# Fitting a nanobody to chlamydial HPr

A patch of exposed leucine and methionine bordered by polar side chains poses two problems: a binder must cover the greasy surface, and it must accommodate the hydrogen-bonding groups around it. Here the patch belongs to the phosphocarrier protein HPr from Chlamydiia, and the binder is a nanobody.

Target sequence: MSIQSPMERCKAKGIFVVRNERGLHTRPSTEIVKCAAAFKSDVRLTYQKTEVNAKSLLGILMLAATRGSRISVTATGDDAQQAVETLLDLARNKFNINY

Starting nanobody: QVKLEESGGGLVQAGGSLRLSCAASERLSSNDYLAWFRQAPGAEREFVAVISWSNGRTYYADSVKGRFTISRDNAKVTVYLQMNNLKREDTAVYFCAVINDSSTGIGPEEVSYWGQGTQVTVSS

A model of the two together, with the target as the first chain:
């Protein structure tokens, strides 16, 4: 278990599964960018050894993640834990996209 | 100063094919994306296709998916757009563009460098 001090950058990790029928197409990917951009932390998504900036729409689209894909989320910064938790919550709701 | 030079535009009959090229004046970053946009008369520039410079992954607008193919040649610092089964609504000026990894969107406002454009006209 890592112990975070006031002087260190916070790190957080999580995993979500893509539940959207069409995968991470433009609409759910835009929602990821909007969510990540609200936080100051550096937020990264990793899929099949490719790591992309979660604040980059093109980066996320290039993952080509389909339904069922497991996406690792990592964040570094003072608000990293909240960034990961919020993004995972959004993913559980299919990024508010019914398809 | 990255300069982008498009070529390959012209007049083509509906159902025909055309291949656009875009040569960059200098090497691009591994984090760069090359894209094609187009602008019909009286319209705003709209996204067409994009390719990751480093790994060749692609993404297409719905209106061209299955008909257009973007590709690259890293040695020549050149990106291509193969356009098949052209339709009258594909008539536009096509622009080559560079977008870097820091961009949060895919619209024309995210473009770092634009080419001059090349005209594609599809006739009946």

Every structure and every verdict on binding here is a computed prediction, with nothing measured. Each round mutates the baseline, the best nanobody so far, and is compared with it. Numbering is sequential along each chain and follows no antibody scheme.

## Round 1: Y59F

In CDR2, the binder's Tyr59 hydrogen-bonds to target Thr26 and rests against Leu61. The mutant performs on a par with the baseline in silico and is not kept. Phe59 retains the Leu61 contact without the hydrogen bond, suggesting that the hydroxyl adds little.

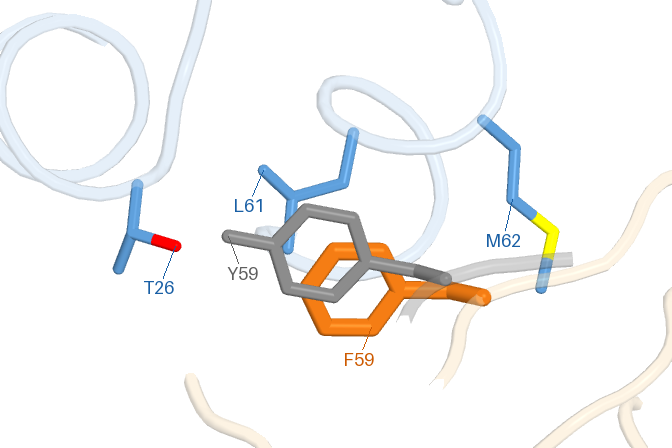
Y59F beside target Thr26, Leu61 and Met62, with the old side chain gray, the new one orange and target residues blue. Each close-up shows one of several predicted models, with close polar atoms joined by dashes; only those that persist from model to model count as bonds in the text.

## Round 2: Y33H

Tyr33 in CDR1 lies against target Leu58 and Met62. Histidine outperforms it in silico and enters the baseline. The smaller ring keeps both contacts and may let the surfaces settle together: binder Ser52 now reaches Met62, and binder Asp62 forms a salt bridge with target Arg22.

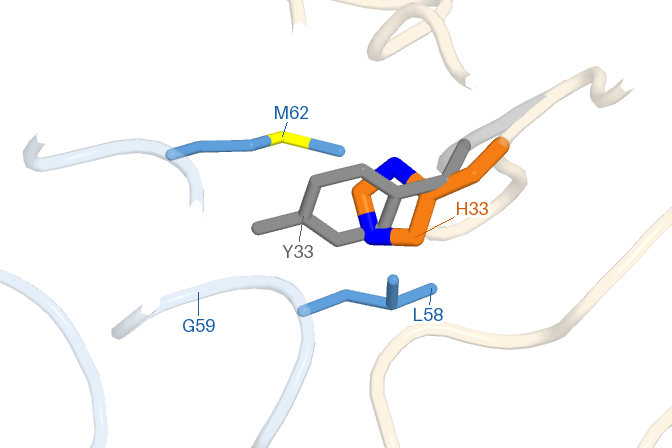
Y33H with target Leu58, Gly59 and Met62.

## Round 3: I99S/T104H/I106A

In CDR3, Ile99 contacts target Leu58, Thr104 contacts Val33, and Ile106 covers Leu57 and Leu58. The triple mutant outperforms the baseline in silico and replaces it.

The pose shifts. Ser99 only grazes target Ser56 and Leu58, His104 meets Lys55, and Ala106 takes over Val33. Binder Ala35, Phe37 and Phe47 gather around Leu58, while Val50 and Arg57 lose some packing. Trimming two isoleucines may make room for this arrangement, but no single mutation can be credited.

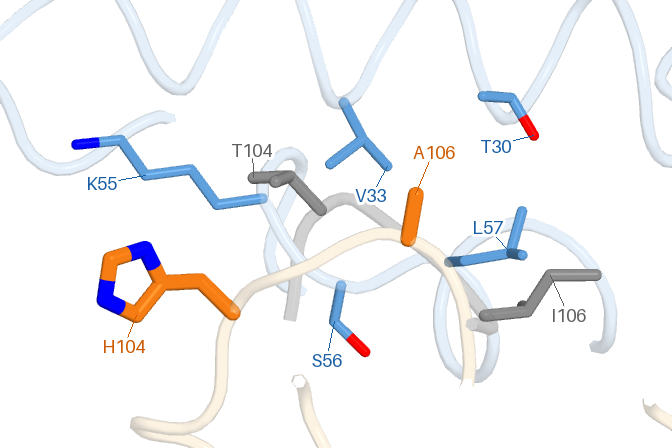
I106A and T104H near target Val33, Lys55 and Leu57, with the old binder superimposed on the new pose.

## Round 4: S52L/H104T

Ser52 in CDR2 touches target Met62, and His104 leans on Lys55. In silico, this pair underperforms and is dropped. Both new residues keep those partners, and binder Arg57 regains Met62, so the contacts do not explain the decline.

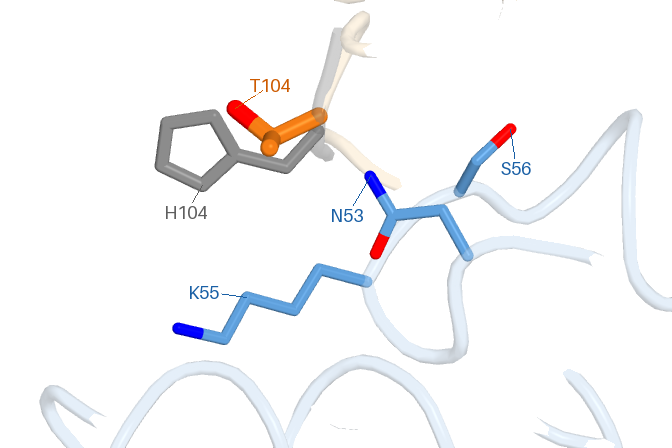
H104T with target Asn53, Lys55 and Ser56.

## Round 5: H33M/S52L

His33 now sits against target Gly59 and Met62, with Ser52 also on Met62. The result is a tie in silico, and the baseline stands. Met33 covers Leu58 and Gly59, Leu52 stays on Met62, and binder Asn55 gains a hydrogen bond to target Thr50. Binder Ala35 leaves Leu58, so gains and losses may cancel.

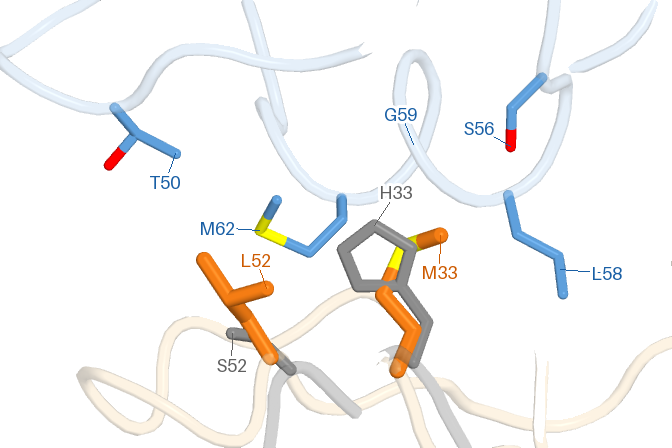
H33M and S52L near target Thr50, Leu58, Gly59 and Met62.

## Round 6: S99Y/D101N

Ser99 skims target Ser56 and Leu58. Asp101, also in CDR3, has a salt bridge to Arg44 and a backbone hydrogen bond to Asn53. The mutant underperforms in silico and is discarded.

Tyr99 packs against Leu58 and bonds to its backbone, but neutral Asn101 makes only glancing contacts. Binder Ala35, Val50 and Ala106 also lose packing. The missing charge, the added bulk or both could be responsible.

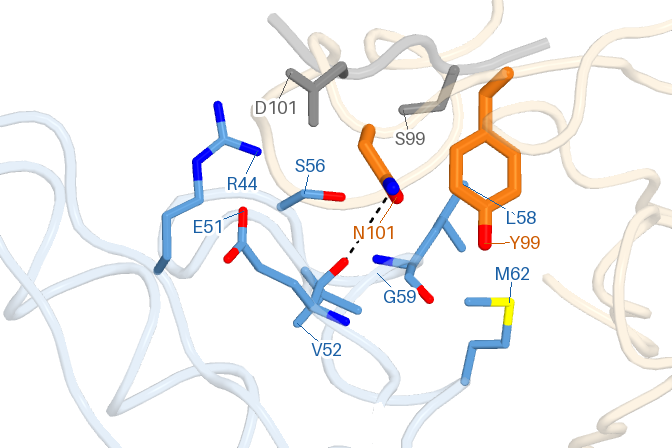
D101N and S99Y near target Arg44, Glu51, Ser56 and Leu58.

## Round 7: H33M/H104T

His33 again starts on target Gly59 and Met62, and His104 on Lys55. This combination outperforms in silico, becoming the baseline. Met33 spans Leu58, Gly59 and Met62, while Thr104 holds Lys55. Binder Arg57 bonds to the Met62 backbone, though Ala106 leaves Val33.

Flexible, nonpolar methionine plausibly suits this helical surface. Each mutation has already appeared with S52L without a gain, however, so its value seems to depend on its partner.

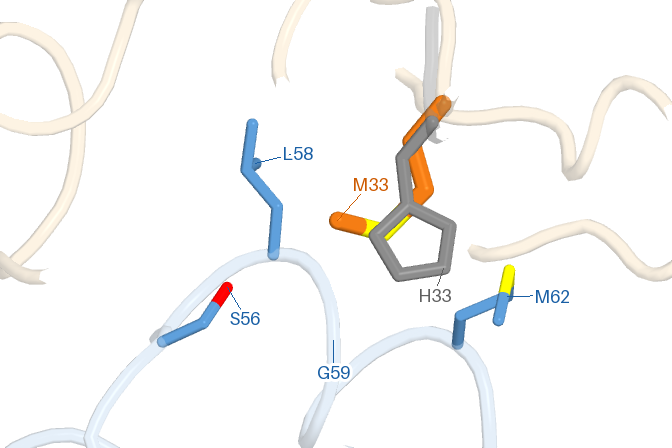
H33M with target Ser56, Leu58, Gly59 and Met62.

## Round 8: S52L/S99I

Ser52 contacts target Met62, while Ser99 just brushes Leu58. The baseline is outperformed in silico, and both mutations are carried forward. Leu52 packs against Met62, and Ile99 remains marginal. Binder Asn55 gains its bond to target Thr50, although Phe47 loses Leu61 and Val50 loses Leu58.

Leucine may bury Met62 better than serine does. Rounds 4 and 5 suggest that any such benefit depends on the surrounding residues.

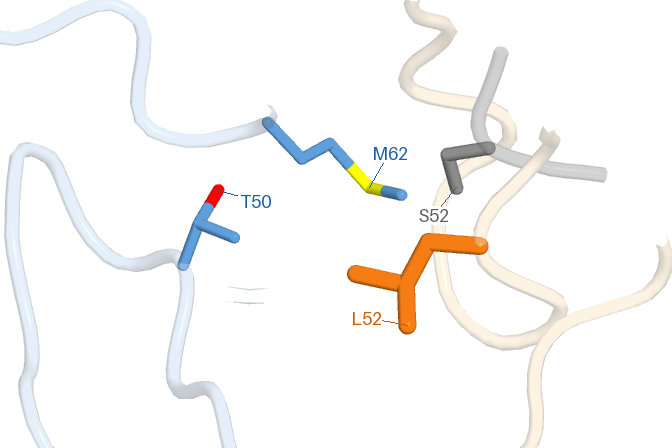
S52L with target Thr50 and Met62.

## Round 9: S102L/S103M

These CDR3 serines adjoin target Asn53: Ser102 grazes it, and Ser103 bonds to it through the backbone. The mutant underperforms badly in silico and is rejected. Both contacts survive, leaving the loss unexplained, though greasy side chains may be poorly suited to this polar edge.

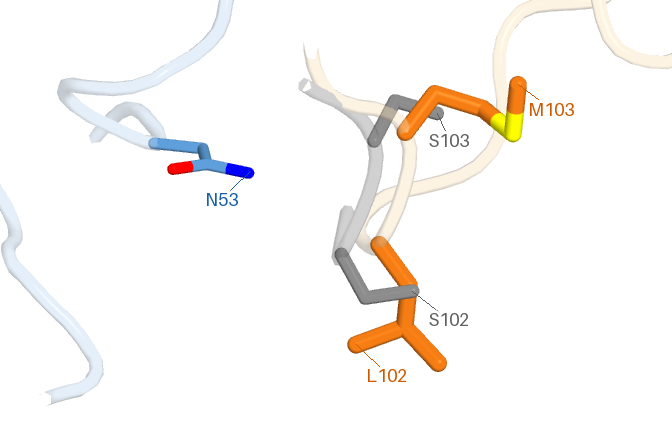
S103M and S102L with target Asn53.

## Round 10: I99T/S103R

Ile99 lightly touches target Leu58, and Ser103 makes its backbone bond to Asn53. In silico, the pair underperforms by a wide margin, leaving the baseline unchanged.

Thr99 and Arg103 preserve those contacts. Binder Phe37 gains Leu58 and Arg57 bonds to Thr50, while Glu110 loses packing on Leu57. The cause is unclear, but as in round 9, a long side chain occupies position 103.

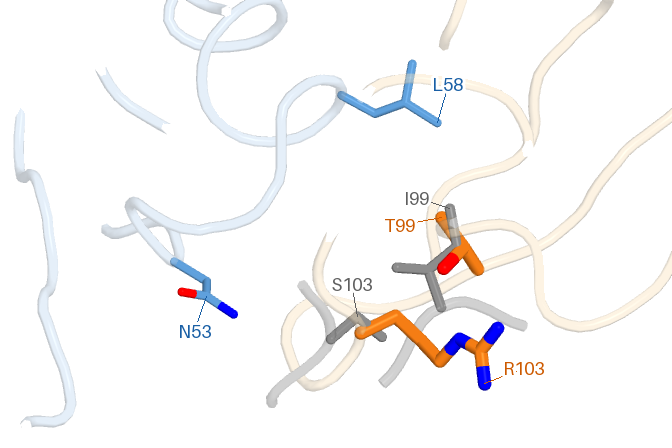
S103R and I99T with target Asn53 and Leu58.

## Round 11: L52F/N55E/D101N

Leu52 covers target Met62, Asn55 bonds to Thr50, and Asp101 makes backbone hydrogen bonds to Arg44 and Asn53. The trio strongly underperforms in silico and is not retained. Every partner is still engaged, with Asn101 hydrogen-bonding to Arg44. Contacts offer no explanation, but two changes toward the same chemistry class can hide important differences: phenylalanine is stiffer than leucine, and asparagine lacks aspartate's charge.

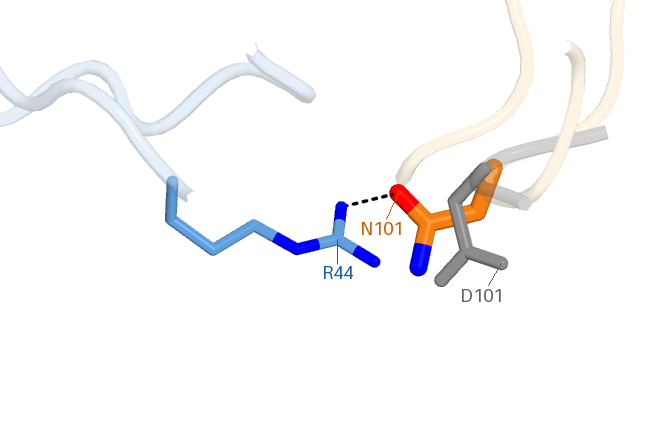
D101N with target Arg44.

## Round 12: S102A/S103L/T104H

The two serines lie by target Asn53, and Thr104 rests on Lys55. Heavy underperformance in silico rules this mutant out. None of the new residues holds a steady target contact. Histidine at 104 belonged to an earlier baseline, which makes Leu103 a likelier, though unproven, cause.

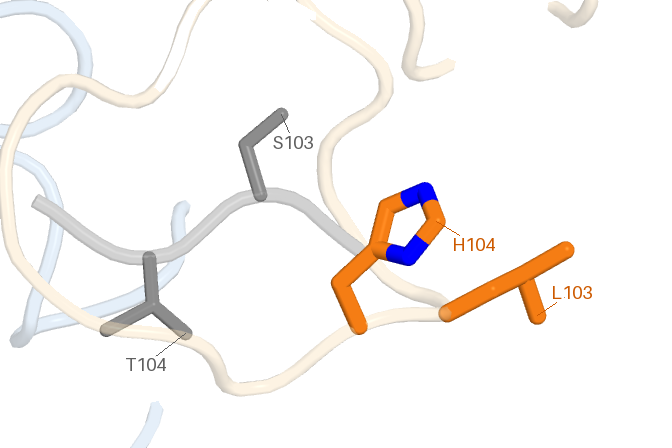
S103L and T104H, with the old binder superimposed on the new pose and no target residue near enough to draw.

## Round 13: M33F/T104S

Met33 spans target Leu58, Gly59 and Met62, while Thr104 meets Lys55. The design underperforms sharply in silico and is set aside.

Phe33 keeps its partners, Ser104 makes a backbone bond with Leu57, and packing around Leu58 increases. However, binder Asn55, Ser103 and Gly105 lose their hydrogen bonds to target Thr50, Asn53 and Lys55, respectively. Extra nonpolar contact apparently cannot compensate.

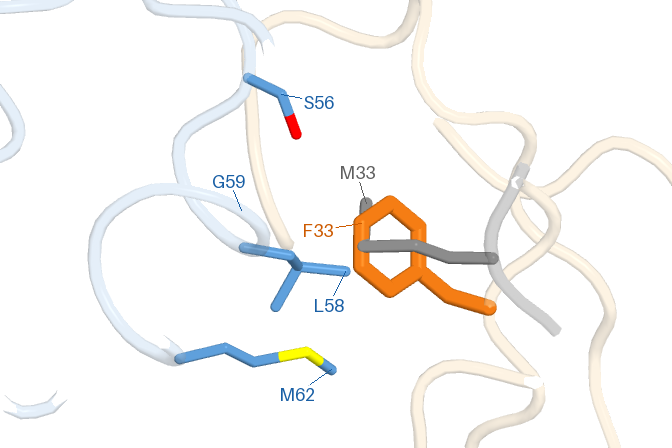
M33F with target Ser56, Leu58, Gly59 and Met62.

## Round 14: N31I/I51F/R57H

Asn31 in CDR1 grazes target Arg44 and Glu51, and Ile51 in CDR2 grazes Met62. Binder Arg57 packs against Thr50 and Met62 and bonds to the backbone of Met62 and Leu63. The mutant underperforms in silico, so the baseline stays.

Ile31 and Phe51 make no lasting contact, His57 keeps only its Met62 packing, and binder Glu110 loses a bond to the Leu57 backbone. Histidine probably lacks the reach for arginine's hydrogen bonds.

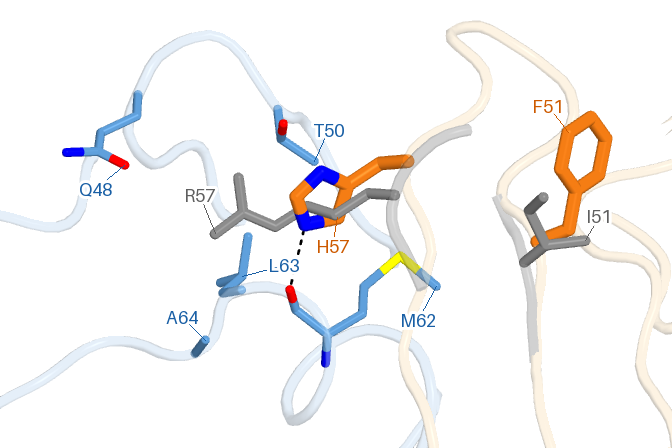
R57H and I51F near target Thr50, Met62 and Leu63.

## Round 15: N55G/Y59I

Asn55 bonds to target Thr50, and Tyr59 lies over Leu61 and Met62. In silico the mutant greatly underperforms, and it goes no further. Gly55 loses contact, Ile59 keeps both partners, and binder Val50 regains Leu58. The lost hydrogen bond or the missing aromatic ring could account for the drop.

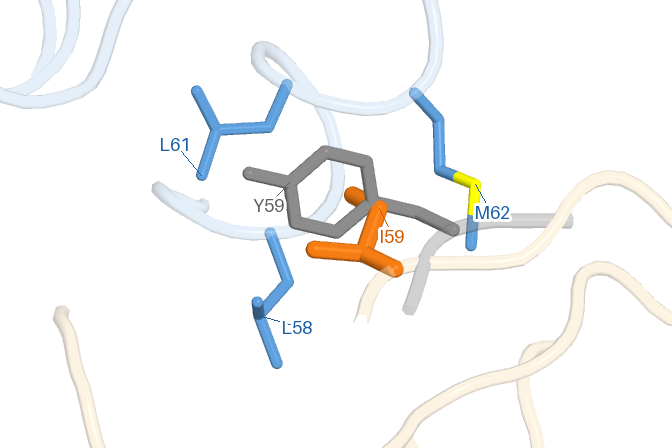
Y59I with target Leu58, Leu61 and Met62.

## Round 16: L52F/R57M

Both Leu52 and Arg57 contact target Met62, and the arginine also touches Thr50 and bonds to the Met62 and Leu63 backbone. This variant underperforms severely in silico and is dropped. No reliable pose emerges, so its contacts cannot be read. Methionine lacks arginine's hydrogen-bond donors, although Phe52 may also contribute.

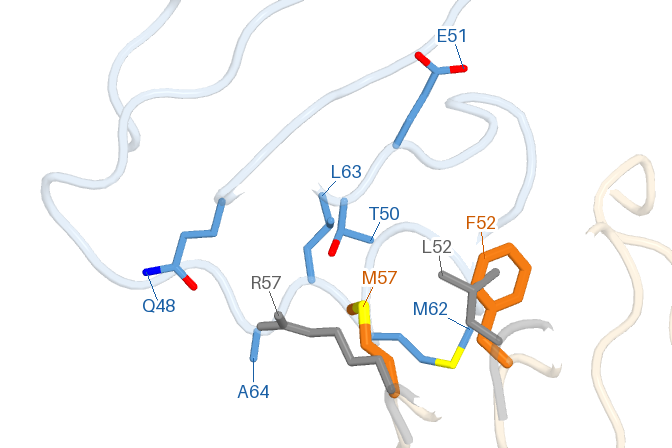
R57M and L52F near target Thr50, Met62 and Leu63.

## Round 17: L52E/D101N

Leu52 rests on target Met62, and Asp101 bonds to Arg44 and Asn53. The pair underperforms the baseline substantially in silico and is not adopted.

The new residues keep those partners, but binder Asn55 loses Thr50, and Glu110 loses its Ser56 packing and its bond to the Leu57 backbone. A carboxylate against methionine is probably costly, as may be removing a negative charge beside Arg44.

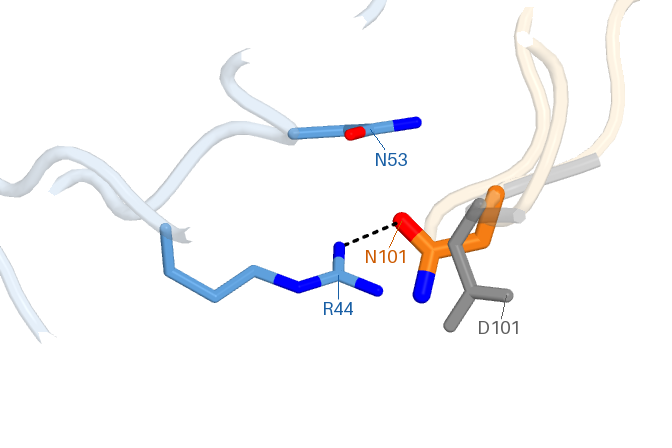
D101N with target Arg44 and Asn53.

## The resulting design

The best design is the baseline from round 8: QVKLEESGGGLVQAGGSLRLSCAASERLSSNDMLAWFRQAPGAEREFVAVILWSNGRTYYADSVKGRFTISRDNAKVTVYLQMNNLKREDTAVYFCAVINDSSTGAGPEEVSYWGQGTQVTVSS

It far outperforms the starting nanobody in silico and has a confidently predicted interface. Its net mutations are Y33M/S52L/I106A, since positions 99 and 104 return to their original residues.

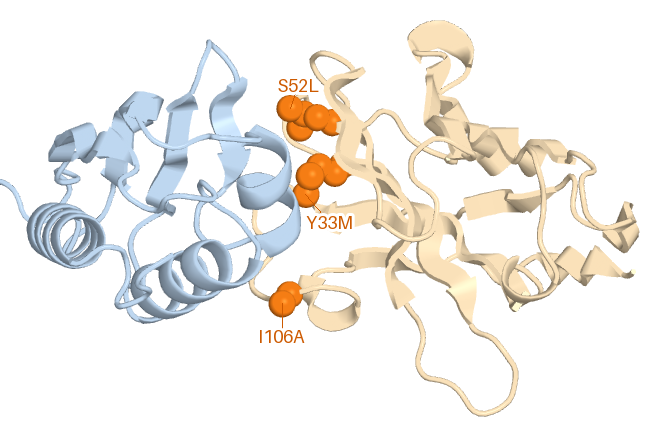
The final complex, with the target pale blue, the binder pale orange and side chains that differ from the start shown as orange spheres.

## What this target asks of a binder

The predictions favor nonpolar cover over target Leu57, Leu58, Gly59, Leu61 and Met62. The binder supplies flexible Met33, aliphatic Leu52 and small Ala106, supported by framework Phe47 and an aromatic ring at 59.

Around that patch, they favor preserving hydrogen bonds. Binder Asn55 bonds to target Thr50, and Arg57 reaches the backbone of Met62 and Leu63. In CDR3, the backbones of Asp101, Ser103 and Gly105 engage target Arg44, Asn53, Lys55 and Leu57, while Thr104 packs against Lys55. Binder Glu110 bonds to Ser56 and the backbone of Leu57 and Leu58.

The predictions disfavor designs with a large side chain at 103, phenylalanine or glutamate at 52, asparagine at 101, or a replacement for Asn55 or Arg57. All these changes came with other mutations, so the warnings apply most firmly to the combinations tried.